# Nanobody design against a phage gp6-like head-tail connector protein

The target is a phage gp6-like head-tail connector protein, and the binder is a nanobody (VHH).

Target sequence: MTILSVIDLKEHLNITEGTDDTLIASKIGAAEAWIAQFIGVALDDAETFPDGTPEPIKEAIRQLVAHLYENREATLVGISITDVSPGLFDLMAPYRVWEF

Starting nanobody: QVQLVESGGGLVQAGGSLRLSCAASGRTSRIGLMGWFRQAQGKEREFVATIAWPISRKYYTNSVKGRFTISRDDATNTVYLQMNSLKPEDTAIYYCAALDYRSPRRVDKEEYYSYWGQGTQVTVSS

In silico complex, binder last:
Amino acid sequence: MTILSVIDLKEHLNITEGTDDTLIASKIGAAEAWIAQFIGVALDDAETFPDGTPEPIKEAIRQLVAHLYENREATLVGISITDVSPGLFDLMAPYRVWEF
Amino acid sequence: QVQLVESGGGLVQAGGSLRLSCAASGRTSRIGLMGWFRQAQGKEREFVATIAWPISRKYYTNSVKGRFTISRDDATNTVYLQMNSLKPEDTAIYYCAALDYRSPRRVDKEEYYSYWGQGTQVTVSS
Repeated sequence: MTILSVIDLKEHLNITEGTDDTLIASKIGAAEAWIAQFIGVALDDAETFPDGTPEPIKEAIRQLVAHLYENREATLVGISITDVSPGLFDLMAPYRVWEF
Repeated sequence: QVQLVESGGGLVQAGGSLRLSCAASGRTSRIGLMGWFRQAQGKEREFVATIAWPISRKYYTNSVKGRFTISRDDATNTVYLQMNSLKPEDTAIYYCAALDYRSPRRVDKEEYYSYWGQGTQVTVSS
């Protein structure tokens, strides 16, 4: 189960047809997994996010999905975050879970 | 760049208290953790305490839990270390340090802290 749906991302991307629904779903999965690994917990982790996934994290998902959709050959291996958005880190970093 | 300025060190008798301050300036939006390390003469620098943003989660080394309290003032970008029940073994140079939000998620690894103050001496006499 993803945090954002294909419908959510189609609204963000201003897409009205269904041709790319499977592709968008794939990019949502990849983006959410990458962000969860950066943050250190599941994006719906109840202990870290008792009020649900923070809105800045949802915006980070939207921005990363938009980048992956526009650059269909892009992979998350070796990707520079600054190539996606200068503010992507600013959206995610306050929510990082730190450990010993 | 982030600049860190410590203050509040000094000489105190065992059992006493001191409060250290560290004011951050510059590009403070890059800070993920801000806290304190200390180095006693002849020893390696060690982690003391650090605090995160915005969740304000606090982390302490075991030897200071219950005696030291870390806090922050968001309006002034300042972190405080309240040191109570001080012991001679707390004698050290205390360094303020900040970790960039892009760094690995470890609180106690000094090599991940990119910004450092000049240090302030804390001396606890018996």

Numbering is sequential along each chain, without an antibody scheme. The site centres on the target's C-terminal end: helical F89, D90 and A93, then the loop from P94 to F100. Every structure and outcome here is computed, with nothing measured in the lab. Each step modifies the parent sequence, the best design up to that point.

## Step 1: P to T at position 54, R to L at 57, R to L at 105

These swaps are predicted to compromise binding severely. The variant has no reliable pose. In the parent, CDR2 P54 touches target P94, while CDR3 R105 hydrogen-bonds to target V97 and forms a salt bridge with E99. Leucine supplies neither side-chain bond, which may contribute.

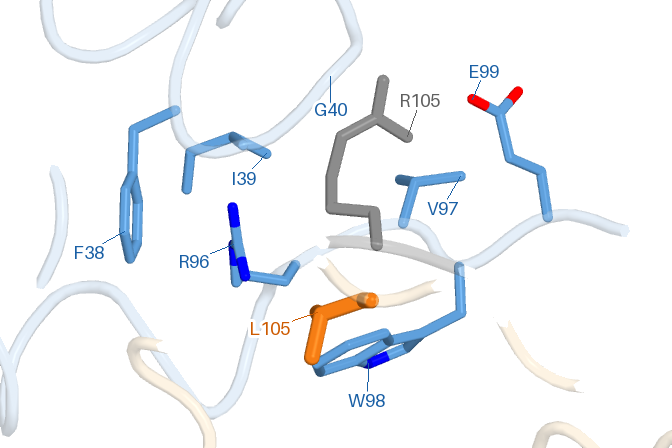
R to L at 105, overlaid on the parent's pose near target R96 to E99, with the old side chain gray, the new one orange and target residues blue. Dashes in these pictures mark polar contacts in a single prediction; a bond that most other predictions lack is treated as absent in the text.

## Step 2: T to I at position 28, P to M at 54, L to A at 99

In this variant, the binder's predicted hold is stronger. M54 reaches target Y95 as well as P94, plausibly because methionine is long and flexible. CDR3 A99 gives up leucine's contact with target W98, and CDR1 position 28 remains off the interface. CDR2 gains packing elsewhere, with A52 against target W98 and I55 against T48 and F49. No swap is isolated, and all three carry forward.

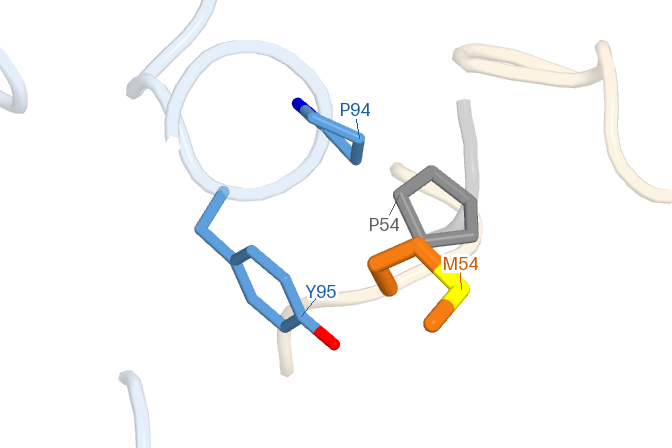
P to M at 54, beside target P94 and Y95.

## Step 3: M to A at position 54, R to K at 106

Set against the parent sequence, this variant is a weaker predicted binder. A54 touches target A93 instead of P94 and Y95, and neighbouring binder residues lose contact with target T48 and V97. CDR3 K106 keeps arginine's contacts with target F100, so the shortened side chain at 54 is the likelier cause.

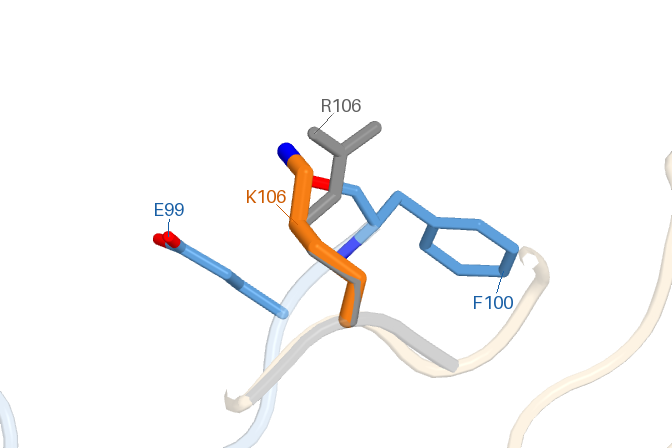
R to K at 106 near target E99 and F100, with the old binder overlaid on the new pose.

## Step 4: R to N at position 57, Y to L at 59, Y to W at 101

Per the model, these swaps cost a great deal of binding. No dependable pose emerges. In the parent, CDR2 R57 hydrogen-bonds to target T48, CDR2 Y59 to the backbone of target W98, and CDR3 Y101 to target D90. Removing both tyrosine hydroxyls and shortening the arginine puts all three bonds at risk.

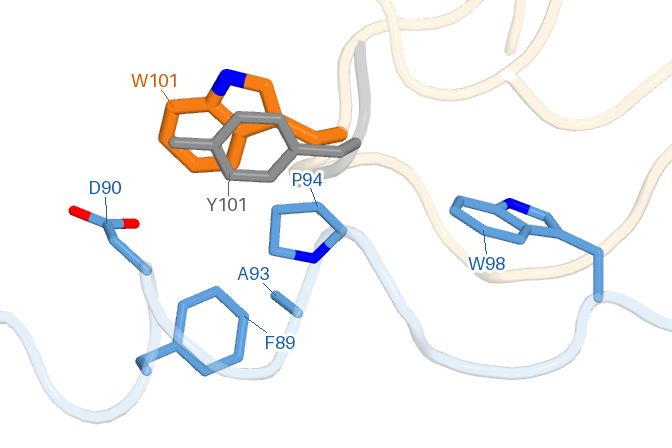
Y to W at 101, overlaid on the parent's pose near target D90, A93 and P94.

## Step 5: S to K at position 56, R to K at 106

With these two lysines, the predicted hold is much stronger. CDR2 K56 loses serine's contacts with target T48 and P50, while K106 preserves the packing and backbone hydrogen bond at target F100. Binder S103 regains a backbone hydrogen bond to target R96, and binder I55 leaves target F49. These changes do not readily explain so large a gain. Both swaps join the parent sequence.

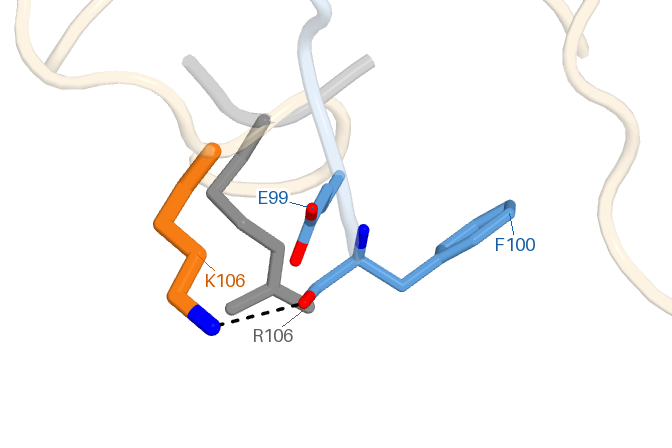
R to K at 106, beside target E99 and F100.

## Step 6: I to G at position 55, Y to M at 101, R to W at 102

This variant is predicted to bind far more weakly than its parent. Glycine removes the packing of I55 against target T48, Y95 and V97. M101 loses the hydrogen bond to target D90, and CDR3 W102 loses the salt bridge to it. The tryptophan finds target W34, F38 and I81, but that hydrophobic contact apparently cannot compensate.

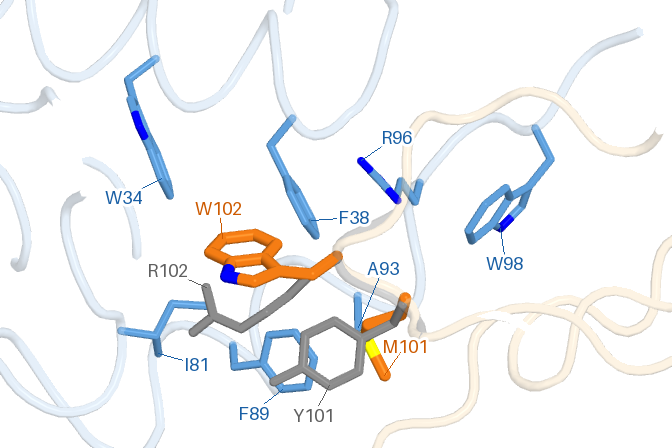
Y to M at 101 and R to W at 102 near target W34, F38, I81 and F89, with the old binder overlaid on the new pose.

## Step 7: Y to Q at position 101, R to L at 105

The prediction is that this pair compromises binding. Q101 still touches target A93 and P94 but no longer bonds to D90 or R96. L105 keeps its packing and its backbone pairing with target E99, yet drops the hydrogen bond to V97. Removing a positive charge beside target R96 seems not to offset the lost bonds.

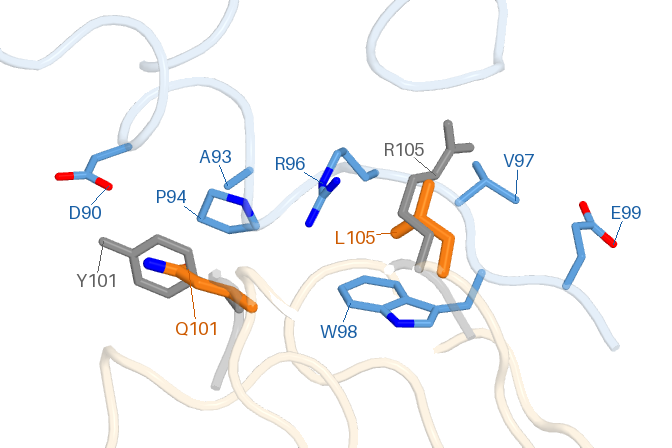
R to L at 105 and Y to Q at 101, with target D90, A93, P94 and R96 to E99.

## Step 8: M to P at position 54, A to L at 99, P to S at 104

Here the modelled hold is much weaker. Two swaps restore starting residues: L99 again meets target W98, and P54 touches target A93 and P94 but misses Y95. CDR3 position 104 only grazes target W98 either way. The binder shifts and its I55 loses contact with target T48, Y95 and V97, suggesting that CDR2 is less well seated.

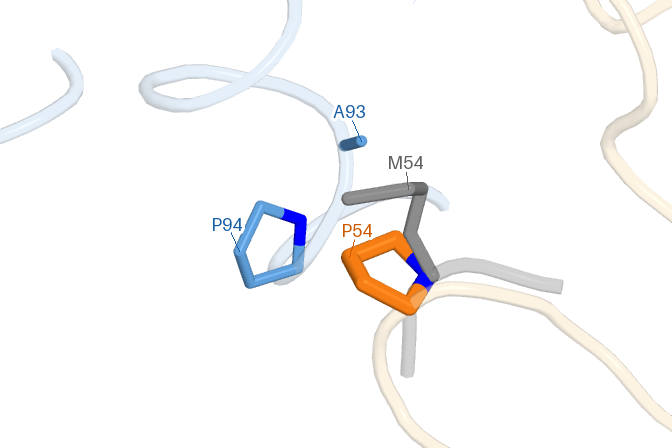
M to P at 54 near target A93 and P94, with the old binder overlaid on the new pose.

## Step 9: L to F at position 33, S to R at 103, D to E at 108

Compared with the parent, this variant is a far weaker predicted binder. CDR1 F33 still meets target W98, and CDR3 E108 still meets target F100. Binder positions 101 and 103 both lose backbone hydrogen bonds to target R96, and binder A52 leaves W98. Crowding by the larger side chains is one possible reason.

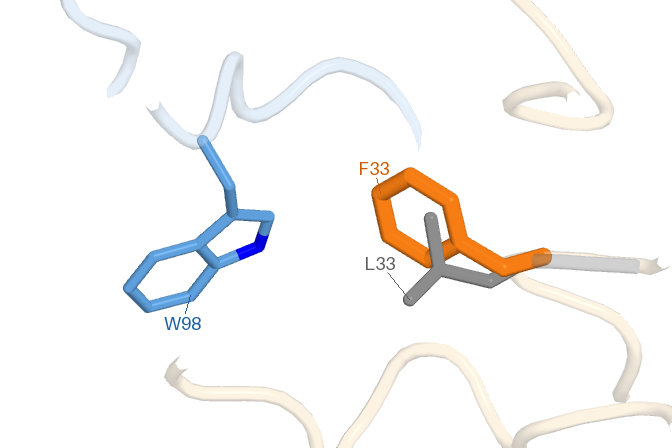
L to F at 33, against target W98.

## Step 10: G to F at position 32, I to V at 55, Y to F at 101

These swaps are expected to impair binding heavily. The model cannot place the variant with confidence. F101 lacks the hydroxyl that suits target D90, V55 has less reach toward target Y95 and V97, and F32 adds bulk in CDR1 near target W98. Any of them could be responsible.

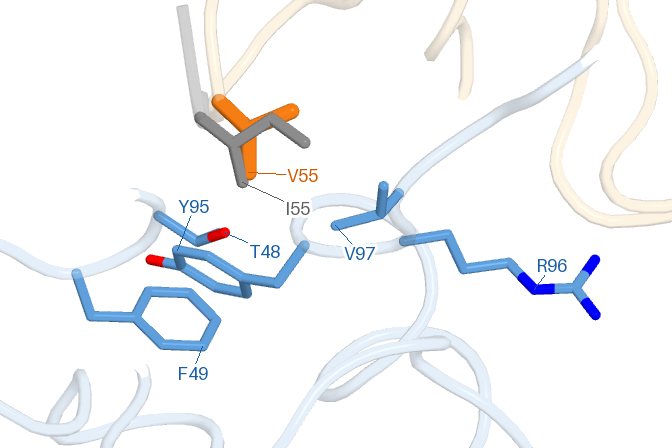
I to V at 55, near target T48, Y95 and V97.

## Step 11: Y to L at position 101, R to G at 102, D to E at 108

The computed hold of this variant is much weaker. L101 keeps contact with target A93, P94 and R96, and E108 stays on target F100. However, neither L101 nor G102 can offer a side-chain bond to target D90. As in step 6, that carboxylate loses both partners, a plausible cause.

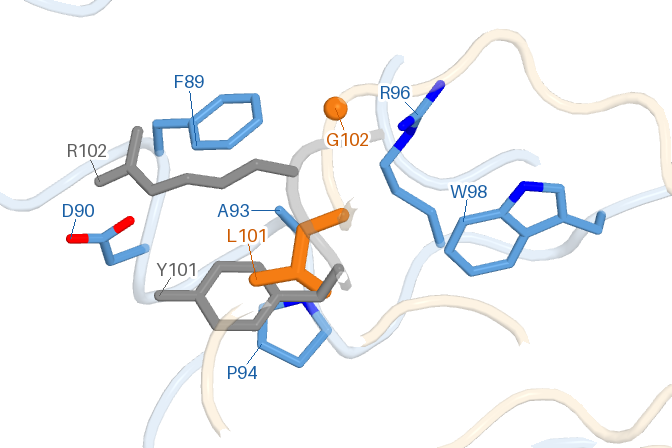
Y to L at 101 and R to G at 102, near target F89, D90 and A93.

## Step 12: G to P at position 32, L to F at 33, Y to L at 59

Against the parent sequence, this variant is predicted to bind much less well. The pose moves, bringing P32 and F33 against target R96, while binder R27 and S29 replace Y101 at target D90. L59 loses the hydrogen bond to target W98, and both it and framework F47 leave target F100. The new CDR1 contacts appear to be a poor trade.

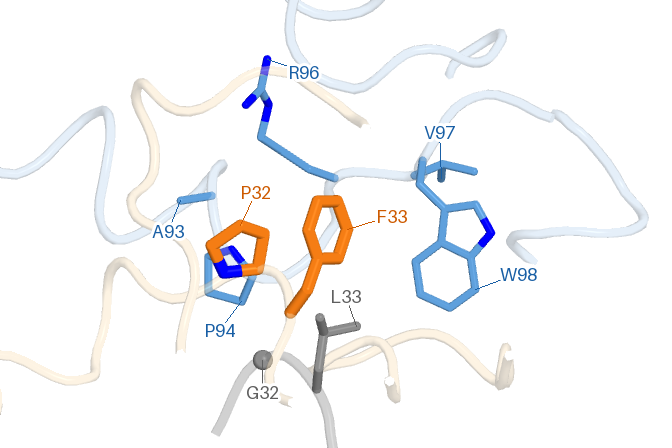
L to F at 33 and G to P at 32, near target R96, V97 and W98.

## Step 13: G to A at position 32, Y to T at 59, Y to E at 101

Modelling indicates that these swaps sharply reduce binding. No trustworthy pose is found. Threonine is probably too short to span target W98 and F100 as Y59 does, and E101 would bring a negative charge close to target D90.

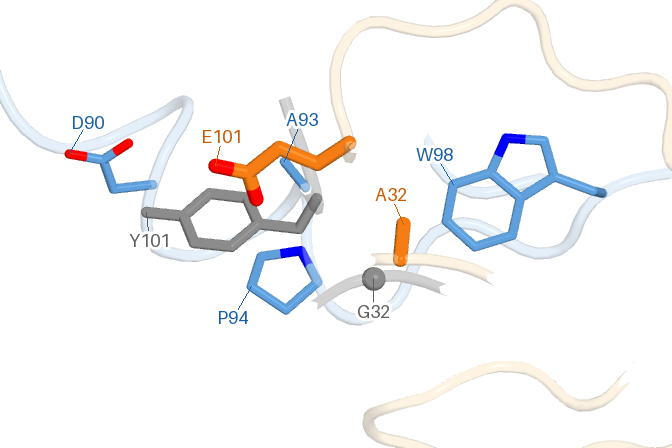
Y to E at 101 and G to A at 32, near target D90, A93, P94 and W98.

## Step 14: L to Y at position 33, Y to L at 101, D to N at 108

In this variant, the predicted hold is far weaker. Y33 and N108 retain their contacts with target W98 and F100 respectively, but L101 again loses target D90. Binder R105 trades packing on target R96 and W98 for backbone bonds to F38 and I39, and binder K106 loses packing on F100. CDR3 seems to loosen along the target's tail.

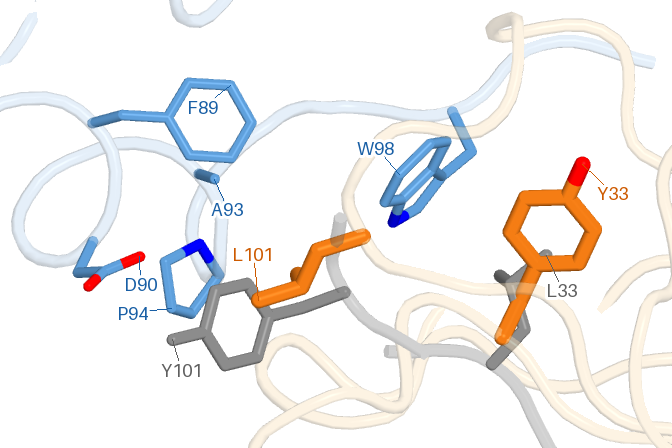
Y to L at 101 and L to Y at 33, near target D90, A93, P94 and W98.

## Step 15: M to A at position 54, P to N at 104, K to Y at 106

Relative to its parent, this variant is a much weaker binder in the prediction. A54 keeps target P94 and Y95 this time, and N104 makes only glancing contact. Y106 lies against target E99 and F100 but loses the hydrogen bond to the F100 backbone. A positive charge may suit that chain end better, and losing proline may also loosen CDR3.

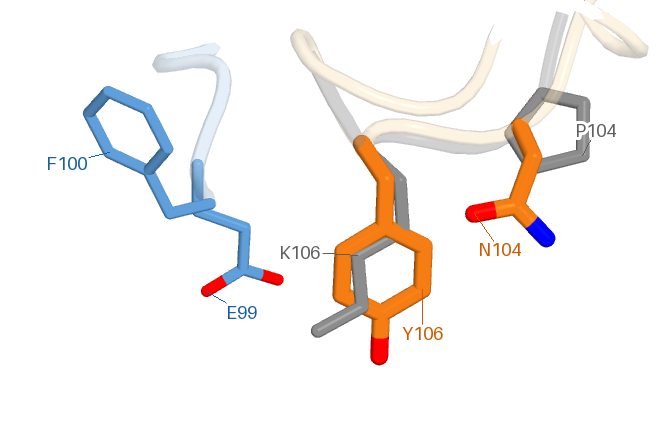
K to Y at 106 and P to N at 104, near target E99 and F100.

## Step 16: G to P at position 32, I to T at 55, Y to K at 59

These swaps are predicted to undermine binding badly. The pose is too uncertain to interpret. T55 brings a polar group toward target Y95 and V97, K59 removes the ring that lies against target W98 and F100, and P32 may constrain CDR1.

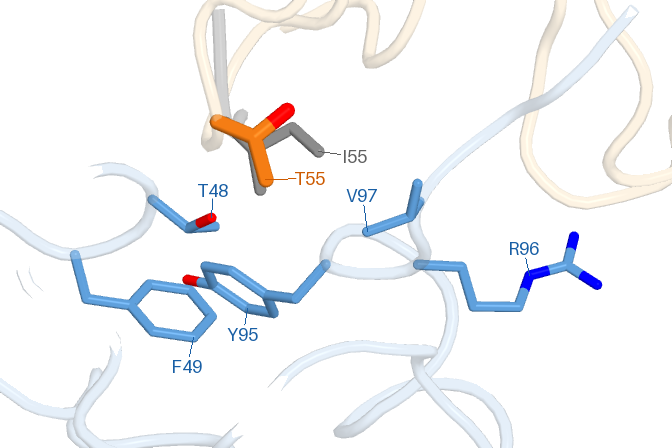
I to T at 55, overlaid on the parent's pose near target T48, Y95 and V97.

## Step 17: L to I at position 33, V to Y at 107

With this pair, the modelled hold is much weaker. I33 still touches target W98, and CDR3 Y107 keeps valine's packing and backbone pairing with target E99. Nearby, binder F47 and Y59 lose their packing on target F100, and binder A52 leaves W98. The larger tyrosine may push the target's tail away from them.

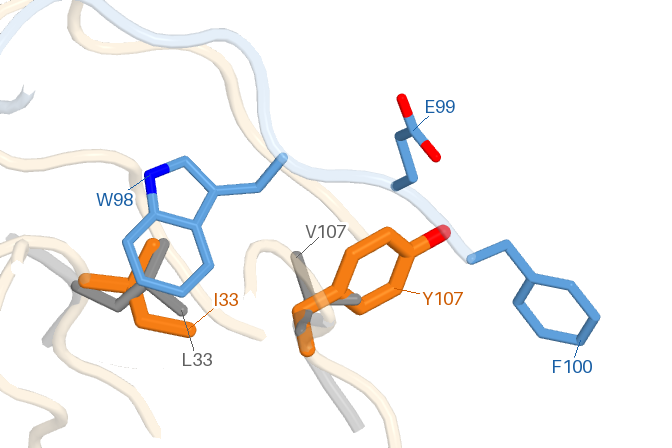
V to Y at 107 and L to I at 33, beside target W98, E99 and F100.

## What this target wants from a binder

The best design comes from step 5 and carries I28, M54, K56, A99 and K106. It has a confidently modelled interface and is predicted to bind far better than the starting nanobody.

Final sequence: QVQLVESGGGLVQAGGSLRLSCAASGRISRIGLMGWFRQAQGKEREFVATIAWMIKRKYYTNSVKGRFTISRDDATNTVYLQMNSLKPEDTAIYYCAAADYRSPRKVDKEEYYSYWGQGTQVTVSS

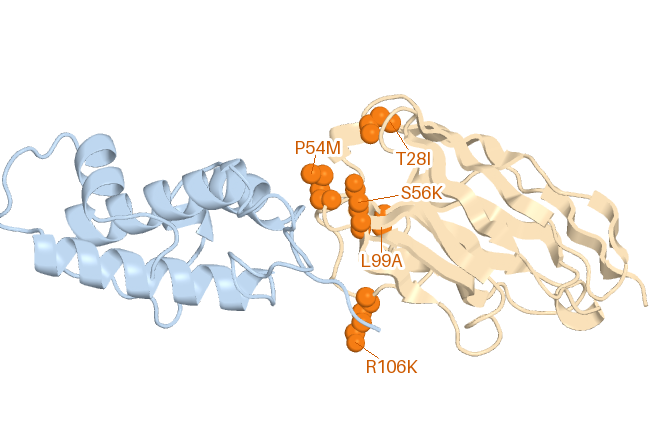
The whole final complex, with the target pale blue, the binder pale orange and side chains that differ from the start as orange spheres.

Every step combines swaps, so preferences at single positions are inferences. The predictions favor a close fit around target W98 and F100, built from binder L33, F47, A52, Y59 and V107. That means compact aliphatic side chains at 33 and 107, and a tyrosine at 59 that both packs and hydrogen-bonds.

They also favor binder Y101 and R102 as a hydrogen-bond donor and a positive charge for target D90. Hydrophobic M54 and I55 in CDR2 cover target P94, Y95 and V97. In CDR3, R105 and V107 pair with the backbone of target E99, and lysine at 106 bonds to F100.

The predictions argue against replacing binder G32, L33, Y59 or Y101, shrinking 54 or 55, or putting tyrosine at 106 or 107. New contacts elsewhere do not rescue the variants that give up bonds to target D90 or packing around W98 and F100.